The surface covered by this nanobody combined helices, short strands and loops, with hydrophobic side chains lying near acidic ones. It belonged to an ImmA/IrrE family metallo-endopeptidase from Sporomusaceae, possibly a single domain of the protein.

Target sequence: MNIPLRIRNLIKRHDTNDPYKIAKELGITVLAVELPERTYGIFKRVLGRKYVLVNDSLPEGIQRFIVAHELGHFLMHPGYSYYRMENRGYYASTKKEEEADQFALLLLKNNM

Starting nanobody: EVQLVESGGGLVQAGGSLRLSCVASGIDISKYLLAWYRQPPGNERDWVATILGGRTMYADSVKGRFTVSRDNAKNTLYLQMNSLEPEDTATYYCWDLNSNIWGQGTLVTVSS

All structures and binding effects described here were computed, and would need confirming by experiment. Residues are numbered sequentially along each chain, without an antibody numbering scheme.

At the start, the binder's CDR1 lay against target Pro59, Phe65 and Leu105. CDR2 spanned Tyr40, the loop around Asn87 and the acidic residues Glu97 and Asp101, while CDR3 met Gly61 and Phe65. Each step mutated the best design so far, called the reference, and was compared with it.

## Step 1: Position 97 in CDR3

Mutating leucine 97 to tyrosine gave a design predicted to bind more weakly. Leu97 had packed against target Phe65, whereas the variant could not be placed reliably on the target. A rigid ring with a polar tip may have been hard to accommodate in this starting design.

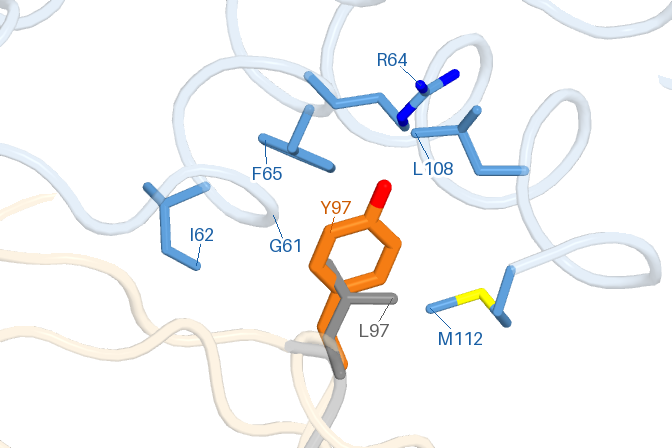
Leucine 97 to tyrosine near target Gly61 and Phe65, with the old side chain gray, the new one orange and target residues blue. Each close-up shows one of several predicted models, with close polar atoms joined by dashes; only those that persist from model to model count as bonds in the text.

## Step 2: Position 31 in CDR1

With lysine 31 changed to arginine, the nanobody was predicted to bind more weakly. Lys31 had only grazed target Pro59 and Ile62, and arginine kept its positive charge. The variant's position on the target was uncertain, and those marginal contacts did not explain the loss.

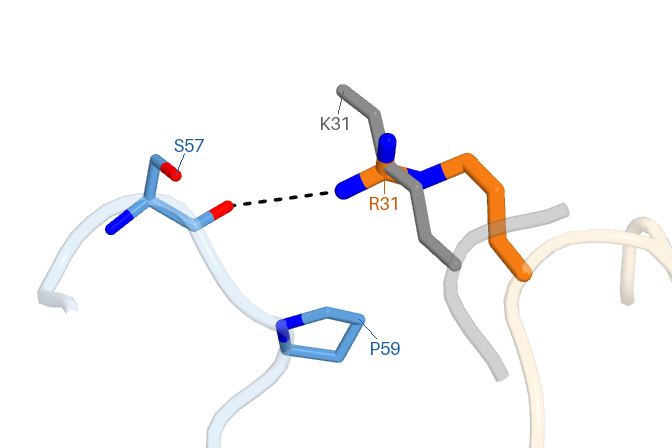
Lysine 31 to arginine beside target Ser57 and Pro59.

## Step 3: Position 33 in CDR1

Leucine 33 to valine was predicted to make binding far weaker. Leu33 had rested on the target's hydrophobic Phe65 and Leu105, and no dependable complex emerged with valine. Being shorter and branched next to the backbone, valine probably could not reach the same patch.

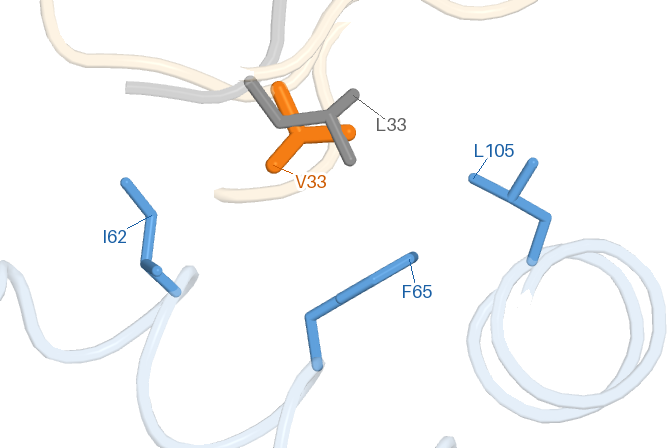
Leucine 33 to valine with target Ile62, Phe65 and Leu105.

## Step 4: Positions 53 and 54 in CDR2

Glycine 53 to isoleucine and glycine 54 to methionine were introduced together, and the variant was predicted to bind much more weakly. The backbone of Gly53 had hydrogen-bonded to target Tyr40, and that of Gly54 to the backbones of Asn87 and Gly89. No reliable binding arrangement remained. Added bulk may have obstructed this close approach, though the step could not separate the mutations' effects.

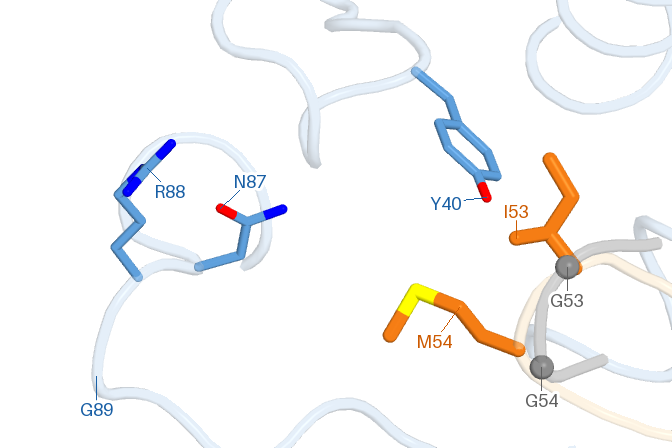
Glycine 53 to isoleucine and glycine 54 to methionine near target Tyr40, Asn87, Arg88 and Gly89.

## Step 5: Positions 54 and 97

Combining glycine 54 to glutamate with leucine 97 to tyrosine produced a nanobody predicted to bind more tightly. Glu54 kept a backbone hydrogen bond to target Asn87, lost the one to Gly89 and packed against Arg88, whose positive charge may have suited it. Tyr97 lay on Gly61 and Leu108 instead of Phe65, and binder Leu52 gained contact with Ile62.

Tyrosine alone had been unfavorable in step 1, so the comparison pointed to Glu54 as the helpful change, at least alongside Tyr97. Both mutations were carried into the new reference.

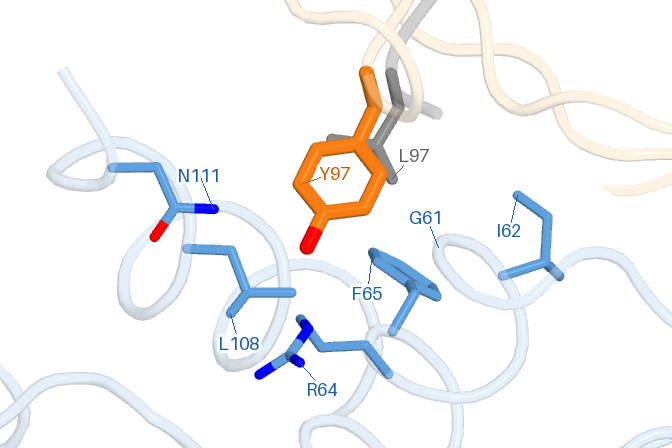
Leucine 97 to tyrosine among target Gly61, Phe65 and Leu108.

## Step 6: Position 55 in CDR2

Predicted binding became far weaker on mutating arginine 55 to glutamine. Arg55 had packed on target Tyr40 and Met85, hydrogen-bonded to the Glu86 backbone and formed salt bridges with Glu97 and Asp101. The variant had no trustworthy placement. Shorter and uncharged, glutamine could not supply those salt bridges, which suggested that arginine served as an anchor.

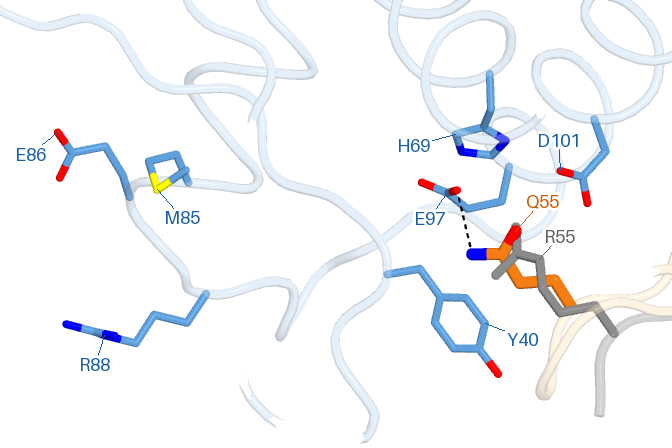
Arginine 55 to glutamine with target Tyr40, Met85, Glu97 and Asp101.

## Step 7: Position 56 in CDR2

Threonine 56 to isoleucine left predicted binding about the same. Neither side chain touched the target consistently, so the extra hydrophobic surface apparently had nothing to pack against. The reference kept threonine.

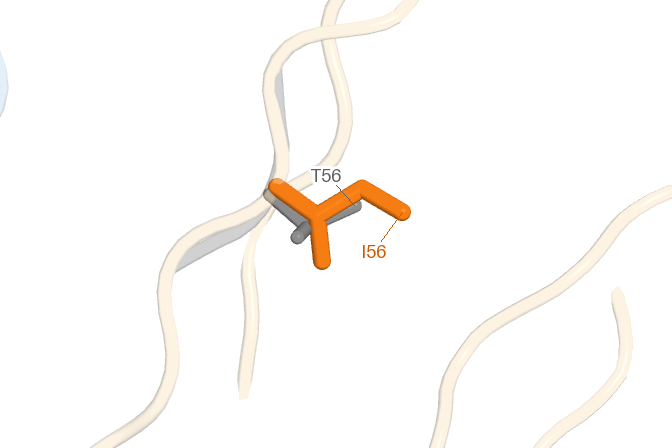
Threonine 56 to isoleucine, with no target residue near enough to be drawn.

## Step 8: Position 53 in CDR2

A variant with glycine 53 mutated to serine was predicted to bind far more weakly. In the reference, Gly53 only brushed target Tyr40 and Asn87. Ser53 packed on Tyr40, and binder Lys63 gained a salt bridge to Glu98. However, Glu54 lost its backbone hydrogen bond to Asn87, and Arg55 its packing on Tyr40. Even a small side chain seemed to displace its neighbors.

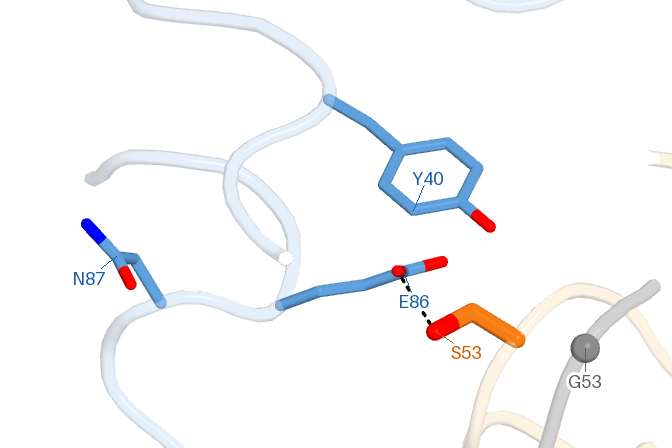
Glycine 53 to serine beside target Tyr40, Glu86 and Asn87.

## Step 9: Position 97 in CDR3

Changing tyrosine 97 to tryptophan gave much weaker predicted binding. Tyr97 had lain against target Gly61 and Leu108, but the variant found no convincing fit. The larger, rigid double ring may have demanded more room than these helices offered.

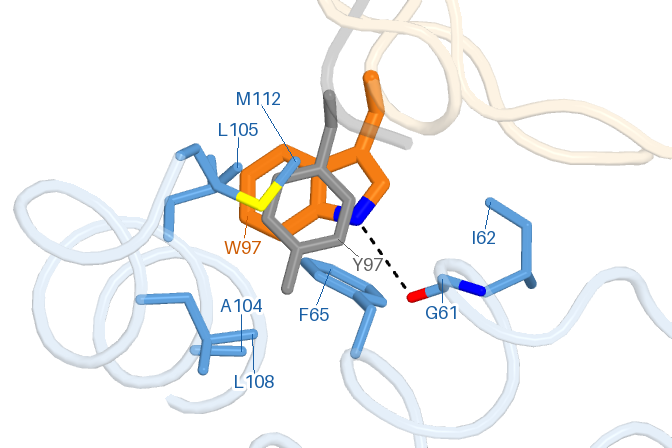
Tyrosine 97 to tryptophan near target Gly61, Phe65, Leu105 and Leu108.

## Step 10: Position 53 in CDR2

When glycine 53 was mutated to leucine, the design was predicted to bind far more weakly. Leu53 packed on target Tyr40, which glycine had scarcely touched, and binder Met57 gained contact with Glu98. Meanwhile, Leu52 came off Tyr40, Arg55 came off Met85, and Glu54 lost its bond to Asn87. As with serine, a contact gained at this position appeared to disturb the rest of the loop.

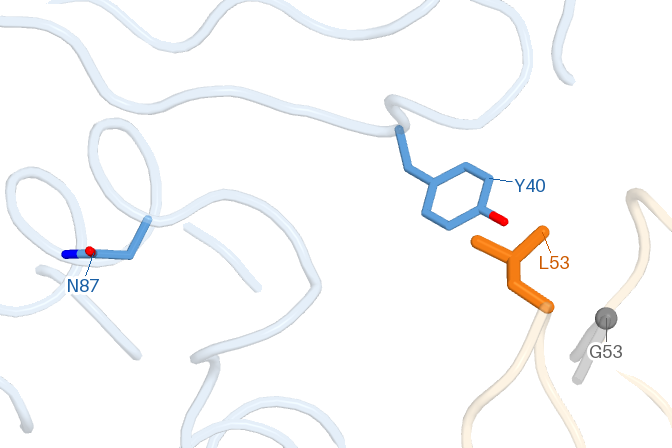
Glycine 53 to leucine next to target Tyr40 and Asn87.

## Step 11: Position 97 in CDR3

Tyrosine 97 to arginine was predicted to weaken binding greatly. Where tyrosine had packed on target Gly61 and Leu108, the arginine variant yielded no credible complex. A positive charge was probably ill suited to this largely nonpolar patch, which also lay near the target's Arg64.

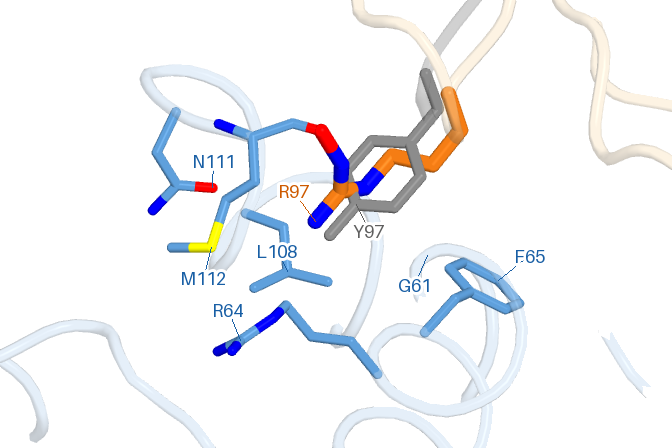
Tyrosine 97 to arginine with target Gly61, Arg64, Phe65 and Leu108.

## Step 12: Position 52 in CDR2

The mutation of leucine 52 to tyrosine led to a design predicted to bind much more weakly. Leu52 had nestled against target Tyr40, Ile62 and Phe65. With tyrosine the binding geometry was unresolved, plausibly because the longer ring crowded this hydrophobic cluster.

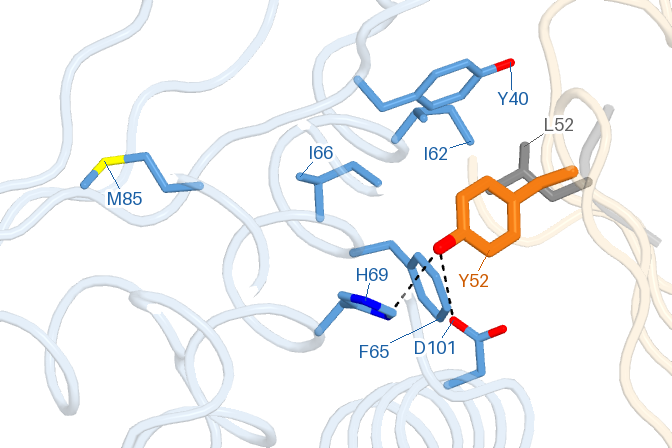
Leucine 52 to tyrosine among target Tyr40, Ile62 and Phe65.

## Step 13: Position 52 in CDR2

With leucine 52 mutated to glutamine, predicted binding was far weaker. Leucine's packing on target Tyr40, Ile62 and Phe65 again gave way to an uncertain placement. Glutamine is close to leucine in size, but its amide is costly to bury without hydrogen-bond partners. Together, the substitutions suggested a need for a compact, nonpolar side chain.

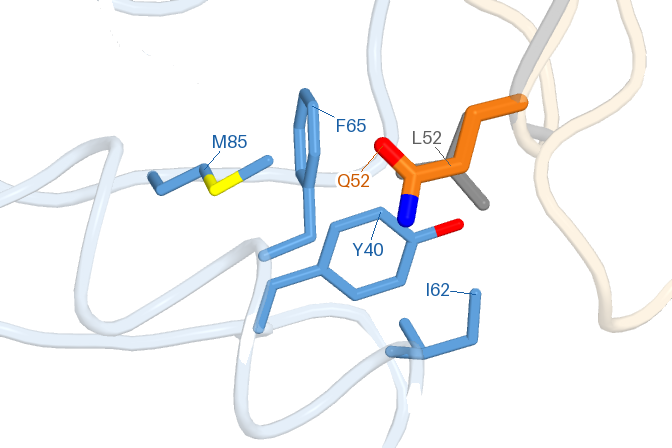
Leucine 52 to glutamine, overlaid on the reference's pose, with target Tyr40, Ile62 and Phe65.

## Step 14: Position 97 in CDR3

Mutating tyrosine 97 to methionine gave a design predicted to bind more tightly. Met97 packed on target Phe65, as the original leucine had, in place of Gly61 and Leu108. Elsewhere, binder Tyr37 met Lys109, Met57 met Glu98, and Lys63 formed a salt bridge with Glu98. A flexible, nonpolar chain probably fitted here more easily than a ring or a charge. This design became the reference.

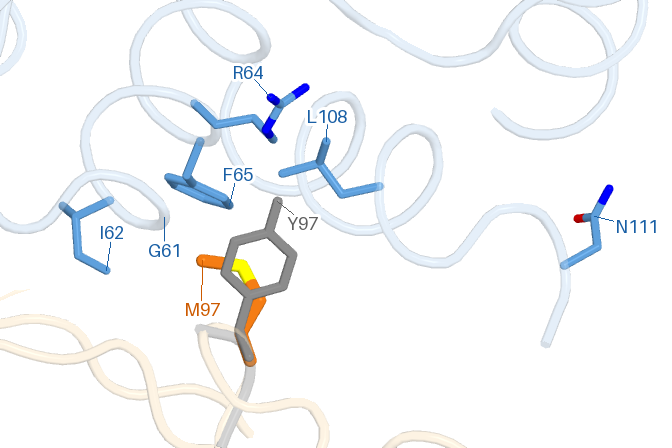
Tyrosine 97 to methionine near target Gly61, Ile62, Phe65 and Leu108.

## Step 15: Position 57 in CDR2

After methionine 57 was changed to threonine, the nanobody was predicted to bind more tightly. Thr57 retained methionine's packing on target Glu98 and Asp101 and added a hydrogen bond to Asp101. A short side chain bearing a hydroxyl seemed well matched to this acidic surface.

The backbones of binder Leu52 and Tyr58 gained hydrogen bonds to target Tyr40 and Glu98, respectively, and Lys63 bonded to the Ser93 backbone. In exchange, Tyr37 left Lys109, Leu52 left Phe65, and Arg55 lost its bond to Glu86. Thr57 was carried forward in the reference.

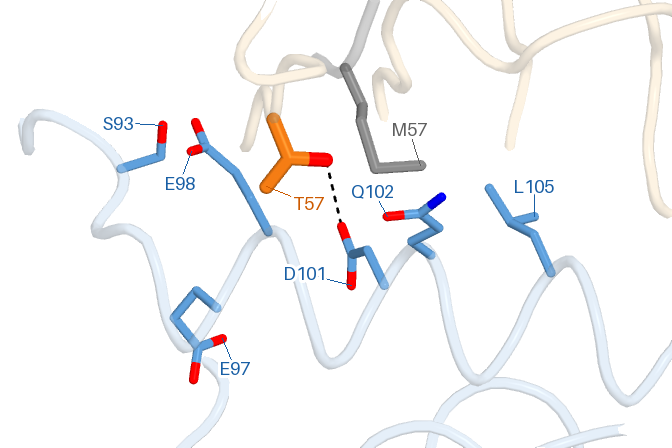
Methionine 57 to threonine beside target Glu98, Asp101 and Gln102.

## Step 16: Positions 54 and 57

Glutamate 54 to serine, paired with threonine 57 to lysine, was predicted to make binding far weaker. Glu54 had bonded through its backbone to target Asn87, and Thr57 had hydrogen-bonded to Asp101 while packing on it and Glu98. The variant could not be positioned with confidence. Lysine may have been too long despite its complementary charge, but either mutation could have been responsible.

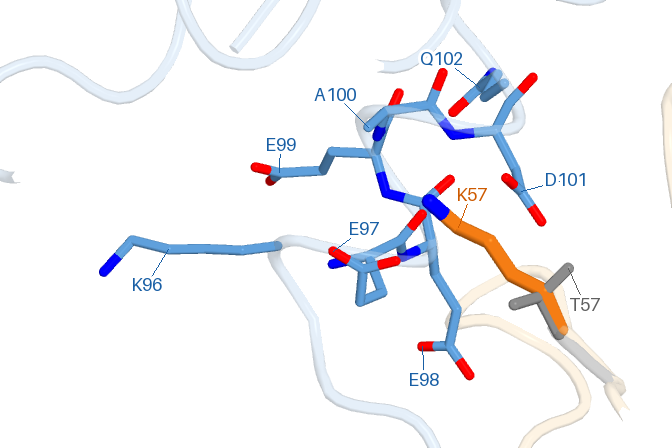
Threonine 57 to lysine, overlaid on the reference's pose, near target Glu97, Glu98 and Asp101.

## What the predictions favored

The best design was the reference from step 15, carrying glycine 54 to glutamate, methionine 57 to threonine and leucine 97 to methionine. It was predicted to bind far more tightly than the starting nanobody, with a confidently modelled interface.

Final nanobody: EVQLVESGGGLVQAGGSLRLSCVASGIDISKYLLAWYRQPPGNERDWVATILGERTTYADSVKGRFTVSRDNAKNTLYLQMNSLEPEDTATYYCWDMNSNIWGQGTLVTVSS

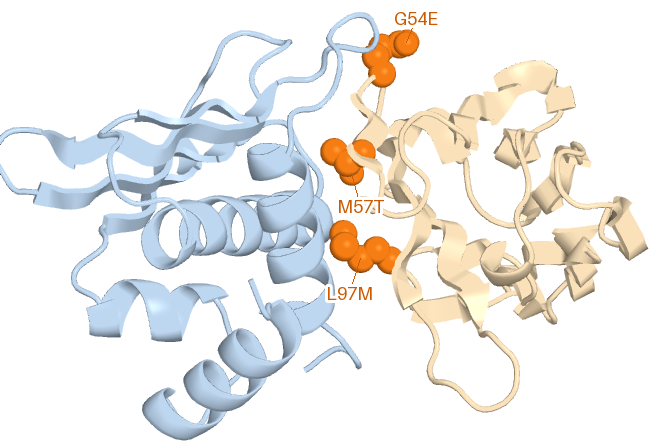
The whole final complex, with the target pale blue, the binder pale orange and side chains that differ from the start as orange spheres.

Against the target's hydrophobic Tyr40, Ile62 and Phe65, the predictions favored nonpolar, nonaromatic side chains: binder Leu33, Leu52 and Met97. Binder Trp47 and Trp95 covered nearby Leu105, although neither was varied.

On the polar side, they favored Arg55 pairing with target Glu97 and Asp101, Thr57 hydrogen-bonding to Asp101, and Glu54 with its backbone against Asn87. Untested framework residues added salt bridges, from Lys63 to target Glu98 and from Asp60 to Lys95, though Asp60 also sat near the like charge of Glu98.

The predictions argued against shortening Leu33, putting a ring or a polar group at 52, neutralizing Arg55, or placing tryptophan or arginine at 97. They also favored keeping Lys31, for unclear reasons, and leaving position 53 as glycine, apparently so that CDR2 could lie close against the target.